Substitutions in a minibinder against a viral A-type inclusion protein

Our target was a viral A-type inclusion protein from Arsenicibacter rosenii, possibly a single domain of it: MLLAFTACQSKTEQHEHHHGGAAKVVAEIDSVGQLEQEILAIHDSIMPQMSELMRLKKTVSAKIEATKDEAVKKGGLAVSGELEQADQAMMSWMNQYNGDTLKKLQPAQAMAYLRDQHGKVTEMRRTMHTSIDHAKAYVQP

Our starting point was this minibinder of 82 residues: MSEEEREILEQAETLLEMMERMGVDPENMSAMWARTLYKIGARLTDDEEIKEELEELWERGDYERAGRKGLEVLEEARARAR

A model of the two together, with the target as the first chain:
């Protein structure tokens, strides 16, 4: 009389057979969003440092041009190179991070992408901080 | 002008210089360039309707339009500061 209920329960049981996978997928979706927000927050925090980096590139260049001491000049060139590498890393990362591609990936693939990107943006932040610190020490009177 | 406004304007100038150096095309920019433009634009403008427009464009996933609108705000602010 109510065989339709039995058929619906069978479909439900097949879907329930995958419940562990579905719950894990939902948890992975939440983790994807959290990891992306961490990456974006790291990036957003670096923008003021880019302004300081650009000011330091000019100050370092000016000190290099003004000095007659070869050791000071050599140190300045090394610091200037570090600043340029940090500059390029920031701009390169901004060009290659792709949120549209992320939305097309399955949750496990999205997590793998974001873990890789988190490593990249974290290294970029470290490089930015290090280059700025070295440049500030170099330009100190 | 306030110290915060001056710092936001400096960041806007920095961003515009970066875009010029990289040859960023406003009609085909990555989401990160668009995000940076929209967020700095939203901080730079005093117009609440513009802020709401930027946020809506971003939230619905229209990243390129959000970035282009942010760029308009930054360029207008630069012109006014001169």
């Amino acid at each position: 009389m109510l065989l339709a209920f039995t058929a619906c329960q069978s479909k439900t049981e097949q879907h329930e057979h995958h419940h562990g996978g579905a719950a894990k997928v939902v948890a992975e979706i939440d983790s994807v969003g959290q990891l992306e927000q961490e990456i974006l927050a790291i990036h957003d925090s670096i923008m003021p440092q880019m302004s300081e980096l650009m000011r330091l590139k000019k100050t370092v260049s000016a000190k290099i041009e003004a000095t007659k001491d070869e050791a000071v000049k050599k140190g300045g060139l090394a610091v200037s190179g570090e600043l340029e590498q940090a500059d390029q890393a920031m701009m390169s990362w901004m060009n290659q991070y792709n949120g549209d591609t992320l939305k097309k990936l399955q949750p496990a693939q999205a997590m793998a992408y974001l873990r890789d990107q988190h490593g990249k943006v974290t290294e970029m932040r470290r490089t930015m901080h290090t280059s700025i610190d070295h440049a500030k020490a170099y330009v100190q009177p | 002008m306030s110290e915060e406004e001056r710092e936001i304007l400096e960041q806007a100038e920095t961003l515009l210089e970066m875009m010029e150096r990289m040859g960023v095309d406003p009609e085909n920019m990555s989401a990160m360039w668009a995000r940076t433009l929209y967020k700095i634009g939203a901080r730079l403008t005093d117009d609440e309707e513009i802020k709401e427009e930027l946020e809506e464009l971003w939230e619905r996933g229209d990243y390129e339009r959000a970035g282009r609108k942010g760029l308009e705000v930054l360029e207008e602010a630069r012109a006014r500061a001169r």

Every structure and outcome here was predicted by a model, and none was measured.

The site was mostly helical and rich in methionine. The target's Met47, Met50, Met91 and Met94 offered a greasy surface, bordered by its charged Asp44, Arg55, Lys57, Asp87 and Asp100. The binder met it mainly with its first two helices. Substitutions always refer to the binder, and the starting design was our first running best.

We began with E10S and R21E. The binder's Glu10 had touched the target's Ser51 and formed a salt bridge with Arg55. Its Arg21 had paired with the target's Asp87 and rested on Met91, near the like-charged Lys57. The variant's predicted binding paralleled the running best, which we kept. Both salt bridges vanished, and Glu21 sat near the target's acidic Glu84 and Asp87, though its new hydrogen bond to Gln88 may have compensated.

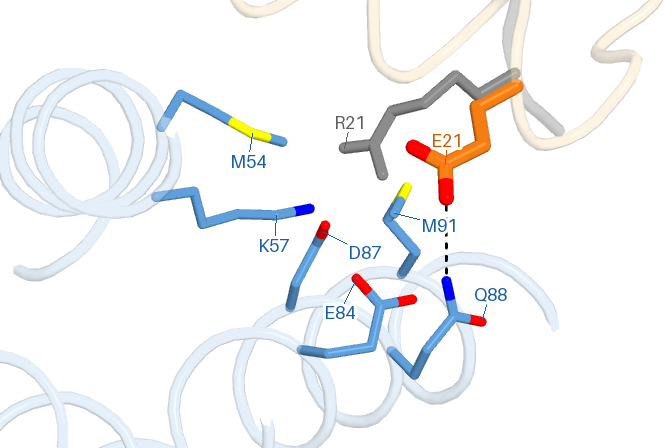
R21E with the target's Lys57, Glu84, Asp87, Gln88 and Met91, the old side chain gray, the new one orange and the target's residues blue. Here and below, any dashes link polar atoms that lie close in one sampled model; the text counts only contacts that most of the models share.

Next came K69L, in the binder's fourth helix, where lysine made no lasting contact with the target. Probably, by the model's account, it left the binder holding on more tightly, and it became the running best. Leucine made no lasting contact either, so the interface did not explain the gain.

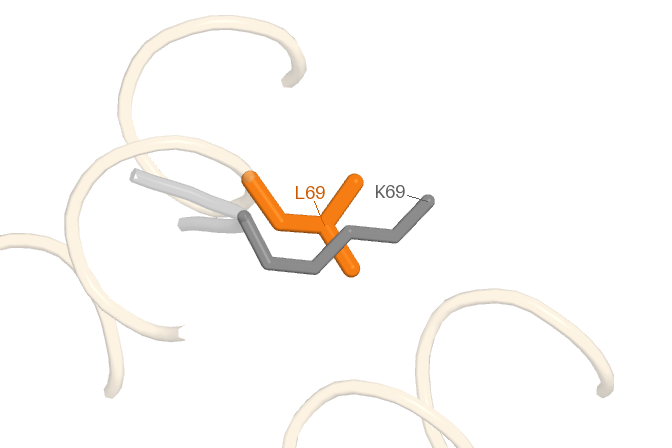
K69L, with no target residue near enough to draw.

Q11H and R35L came together. The binder's Gln11 had lain against the target's Pro48, while its Arg35 had leaned on Leu40 and paired with Asp44. The modelled complex was far looser than with the running best, and we dropped the pair. His11 moved to the target's Met47. Leu35 kept Leu40 but could not form the salt bridge, a plausible cost even though the binder's Lys39 picked one up. Either substitution could have been responsible.

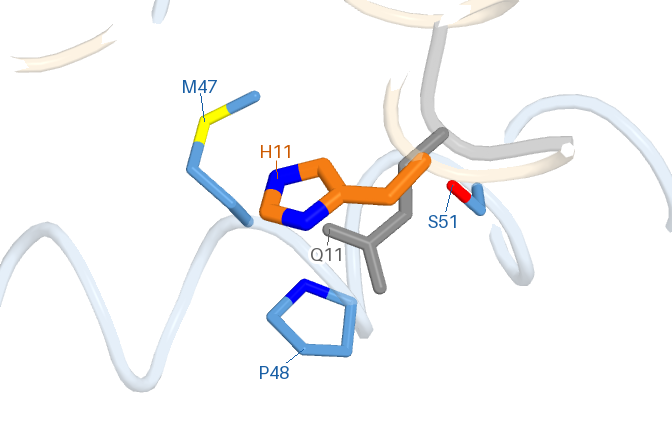
Q11H with the target's Met47, Pro48 and Ser51.

Then came L15W and I40A. The binder's Leu15 had rested on the target's Met47, which its Ile40 only grazed. All told, the variant was predicted to bind more weakly and was set aside. Trp15 touched Met47 and hydrogen-bonded to its backbone, while Ala40 fell out of reach. The binder's Trp33 lost the target's Met91 and Asn95, suggesting that the paired size changes had shifted the helices.

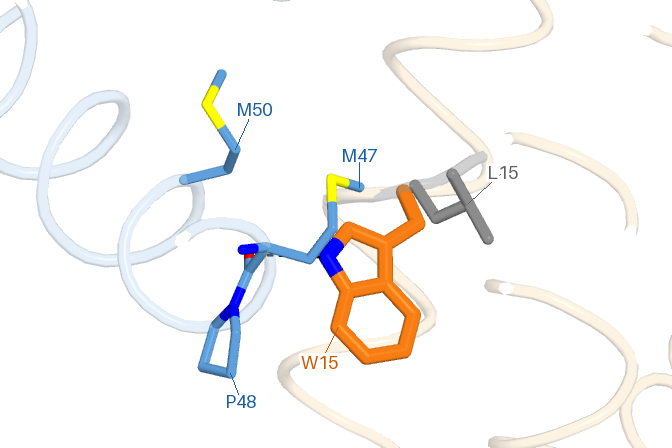
L15W with the target's Met47, Pro48 and Met50.

E59D shortened an acid in the binder's third helix that did not engage the target. The variant showed essentially unchanged predicted binding and was not kept. Aspartate also stayed clear of the target, with the same charge.

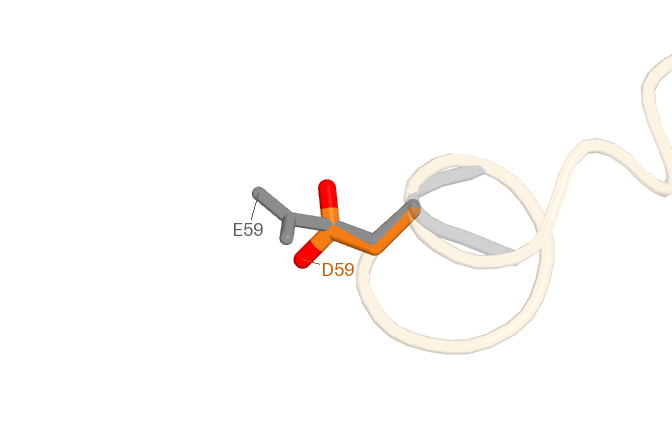
E59D, with no target residue in range.

R21K replaced the arginine that met the target's Asp87 and Met91. Its computed binding matched the running best, which stayed. Lysine kept those partners and added a salt bridge to Glu84, so one long, positive side chain apparently stood in for another.

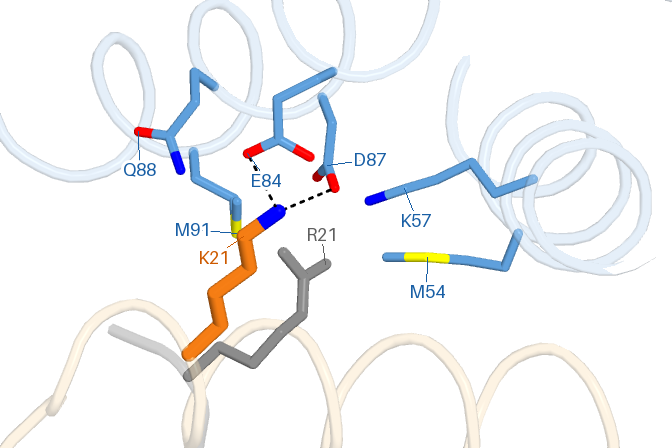
R21K with the target's Lys57, Glu84, Asp87 and Met91.

E10I and Y63E replaced the binder's partner for the target's Arg55 and a tyrosine hydrogen-bonded to the target's Lys103. The model suggested they left binding about as tight, and we kept neither. Ile10 only brushed Ser51, and Glu63 lay near the target's like-charged Asp100. Both lost bonds seemed dispensable, perhaps because water competes well for exposed polar groups.

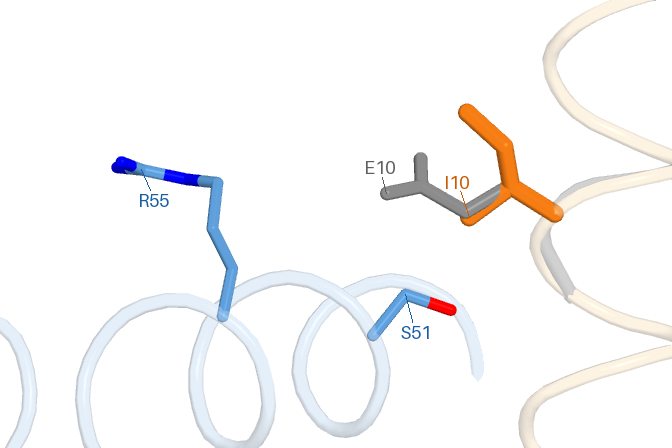
E10I with the target's Ser51 and Arg55.

E17D and M22A both lay in the binder's first helix. Glu17 had no regular partner on the target, and Met22 rested on the target's Met91. The predicted complex was tighter, and this became the running best. Asp17 skimmed the target's Met54, and Ala22 still reached Met91. A methyl group apparently sufficed there, but the contacts explained little, and neither substitution could be credited alone.

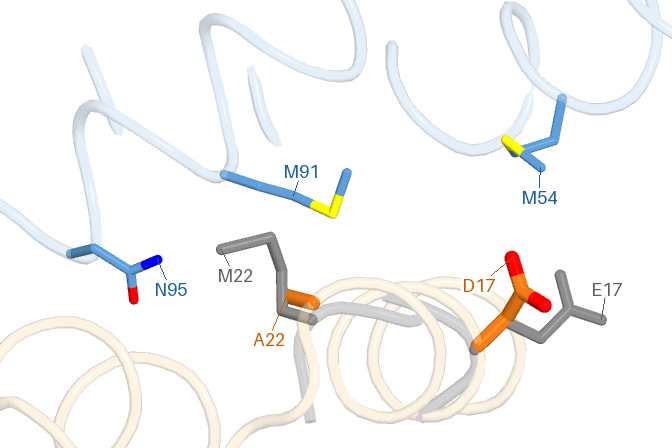
M22A and E17D with the target's Met54, Met91 and Asn95.

L15F enlarged a binder leucine that now only grazed the target's Met47. All told, the variant was expected to bind no differently, and we passed it over. Phenylalanine settled against the target's Met47 and Met94. Aromatic rings often suit methionine, but here the extra contact brought no evident benefit.

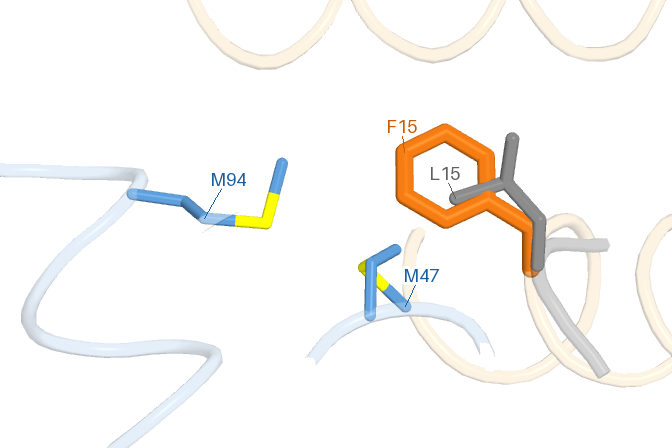
L15F with the target's Met47 and Met94.

L15W then replaced that same leucine, this time alone. It showed much the same predicted binding and was not adopted. Tryptophan reached the target's Met47, Met50 and Met94, while the binder's Gln11, Ser30 and Trp33 lost contacts, so gains and losses may have cancelled. This cast suspicion on I40A or the combination in the earlier pair, although the background had since changed.

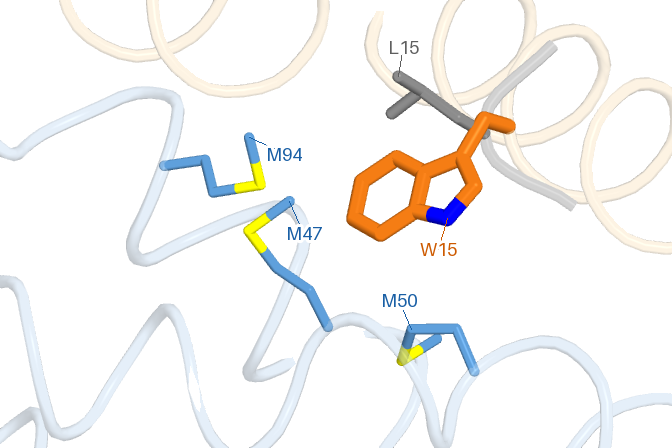
L15W with the target's Met47, Met50 and Met94.

M32W altered the start of the binder's second helix, where methionine nestled among the target's Leu40, His43, Trp93, Met94 and Tyr97. Its predicted binding underperformed the running best, so we discarded it. Tryptophan kept all those neighbors, reached Ile39 and gained a backbone hydrogen bond to His43. The contacts did not explain the loss, though the large, rigid ring may have crowded the pocket.

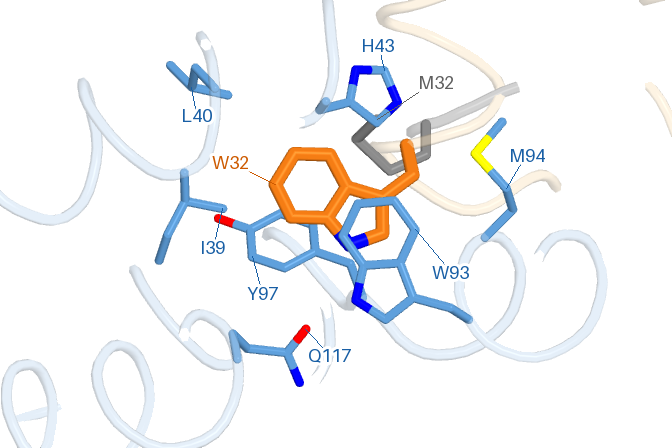
M32W with the target's Ile39, Leu40, His43, Trp93, Met94 and Tyr97.

M32P and A34R changed that same methionine and a binder alanine with no stable target contact. In the model, the pair left the binder gripping more tightly, and it became the running best. Pro32 kept the target's Trp93, Met94 and Tyr97 but released Leu40 and His43. Arg34 formed a salt bridge with the target's Asp100, and the binder's Lys39 formed one with Asp44. Proline suits the first turn of a helix and sits well against aromatic rings, so shape, charge or both may have helped.

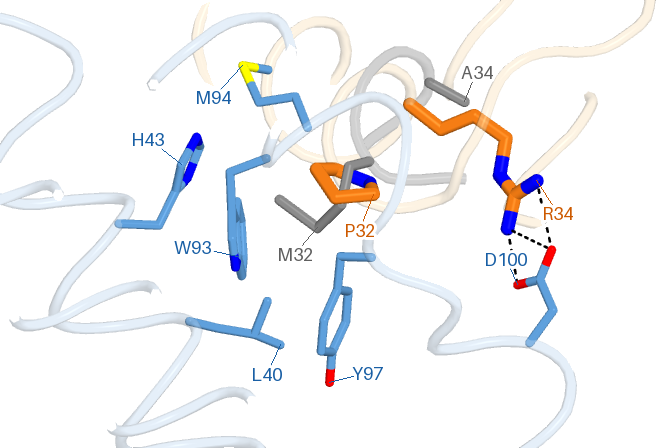
M32P and A34R with the target's Leu40, His43, Trp93, Met94, Tyr97 and Asp100.

S30A removed a hydroxyl from a binder loop residue that hydrogen-bonded to the backbone of the target's Met94. The modelled complex was about as tight as the running best, which stood. Ala30 and the binder's Trp33 now leaned on the target's Asn95, perhaps offsetting the lost bond.

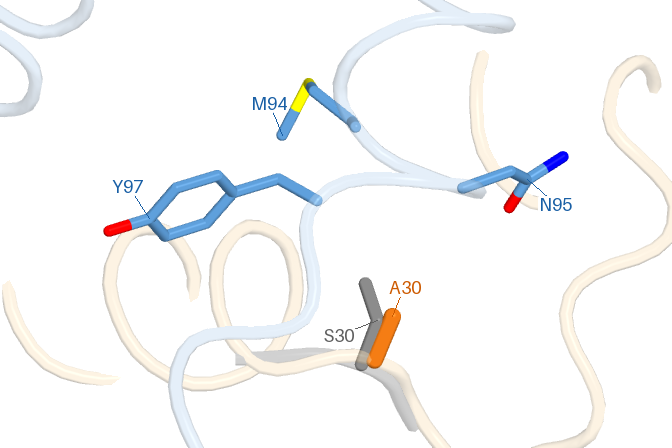
S30A with the target's Met94, Asn95 and Tyr97.

E10Q and R21Q neutralized the binder's partners for the target's Arg55 and Asp87. All told, the variant was predicted to bind far more weakly, and we rejected it. Gln10 hydrogen-bonded to Arg55, Gln21 kept only Met91, and the binder's Lys39 lost its salt bridge to the target's Asp44. The combined loss of charge pairs may have mattered, but E10S with R21E had been tolerated on the starting design, so this was no simple rule.

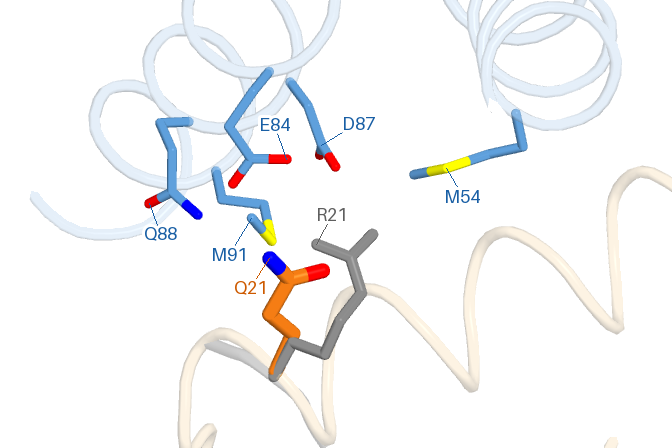
R21Q with the target's Glu84, Asp87, Gln88 and Met91.

T36R lengthened a binder threonine that touched the target's Met47. The variant showed no real change in predicted binding and was not carried forward. Arginine kept Met47, reached His43 and paired with Asp44. With the binder's Arg35 and Lys39 already serving that acid, another positive charge may have been redundant.

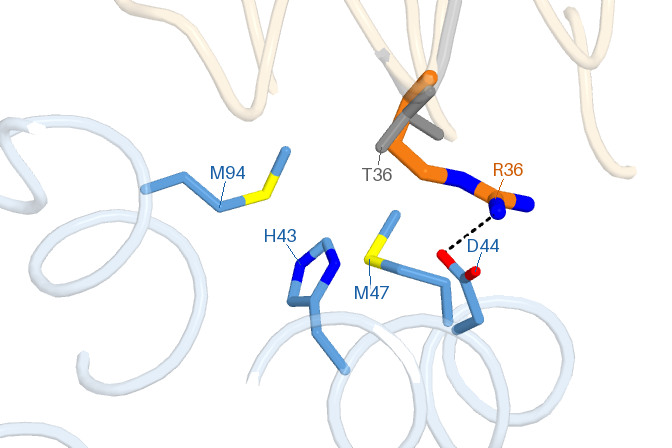
T36R with the target's His43, Asp44 and Met47.

M18L changed the binder methionine lying among the target's Met47, Met50 and Met91. Its computed binding paralleled the running best, which we retained. Leucine touched the same residues, suggesting that hydrophobic bulk mattered more than sulfur.

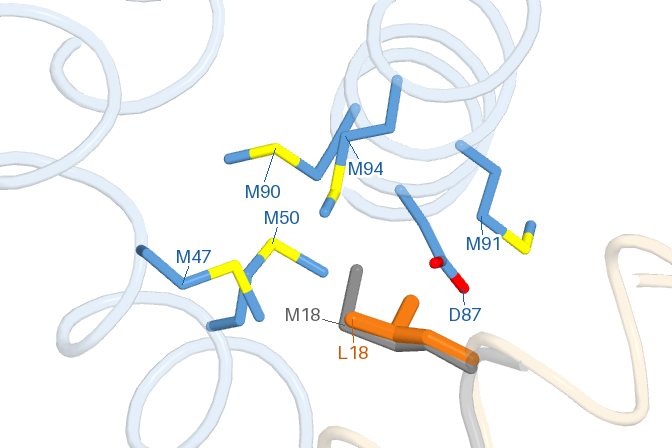
M18L with the target's Met47, Met50, Met91 and Met94.

R21N and R35K replaced two binder arginines, the first meeting the target's Asp87 and Met91, the second its Asp44 and Leu40. The prediction was that they left the binder holding far less tightly, and both were dropped. Asn21 lost the salt bridge, Lys35 kept its own but lost Leu40, and the binder's Met18 slipped off the target's Met47. Any of these losses could have contributed.

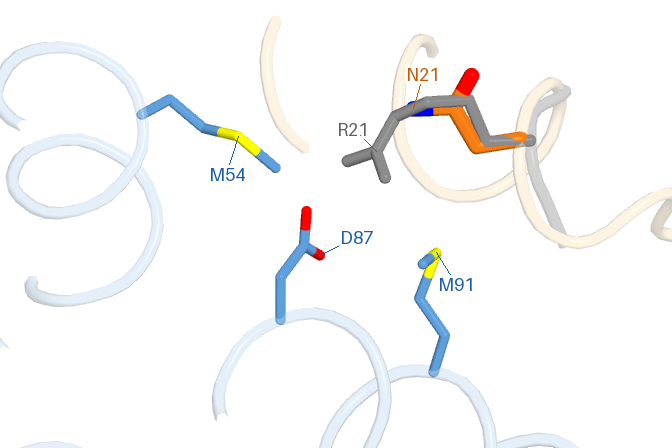
R21N with the target's Met54, Asp87 and Met91.

R35Y changed the binder's arginine at the target's Leu40 and Asp44 on its own. The predicted complex was looser, so the arginine stayed. Tyrosine touched and hydrogen-bonded to Asp44, but gave up both the salt bridge and Leu40. Taken with the leucine and lysine variants, this suggested that the position needed charge and nonpolar reach together.

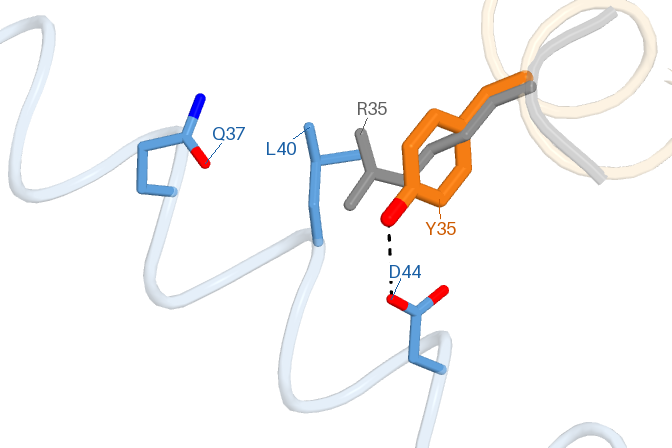
R35Y with the target's Gln37, Leu40 and Asp44.

E10D and A31P changed the binder's glutamate at the target's Ser51 and Arg55, and an alanine that just reached the target's Asp100. All told, the variant was expected to bind no differently and was not kept. Asp10 preserved the salt bridge and gained a backbone hydrogen bond to Ser51, while Pro31 lay against the target's Asn98 and Asp100. Both apparently fitted without adding much.

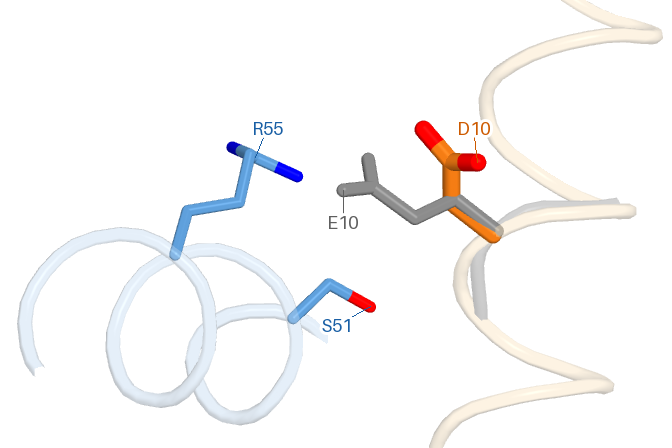
E10D with the target's Ser51 and Arg55.

The overall best carried K69L, E17D, M22A, M32P and A34R. It was predicted to bind far better than the start, with a confidently modelled interface.

Its sequence was: MSEEEREILEQAETLLDMMERAGVDPENMSAPWRRTLYKIGARLTDDEEIKEELEELWERGDYERAGRLGLEVLEEARARAR

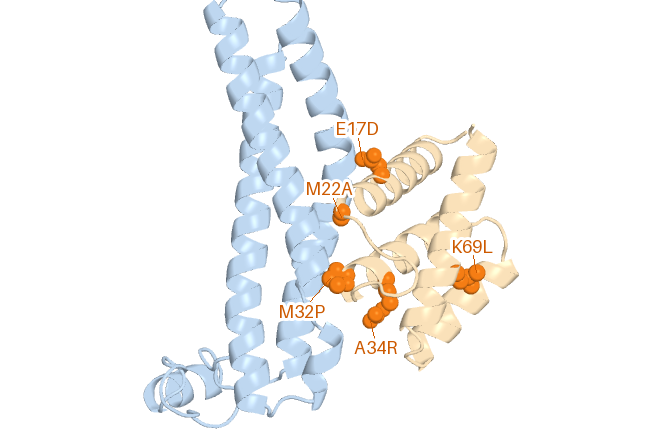
The final complex, with the target pale blue, the binder pale orange and the side chains that differ from the start as orange spheres.

So what did this target want? The predictions favored a nonpolar center, with methionine or leucine at binder position 18 and Trp33 covering the target's methionines. The binder's Thr14 and Trp33 also hydrogen-bonded to the target's Ser51 and Asn95, though neither was varied. The predictions favored proline at 32, against the target's Trp93 and Tyr97, together with arginine at 34 for its Asp100. They also favored Asp17 with Ala22, and Leu69, for reasons the contacts left unclear.

At the rim, the clearest preference was for the binder's Arg35, spanning the target's Leu40 and Asp44, with the binder's Lys39 alongside. Position 21 accepted arginine, lysine and, in one pairing, glutamate, while position 10 was fairly permissive. The predictions argued against replacing Arg35, putting tryptophan at 32, combining L15W with I40A, and the pairs that placed a neutral amide at 21. Extra contacts alone, as at 15 and 36, brought no predicted gain.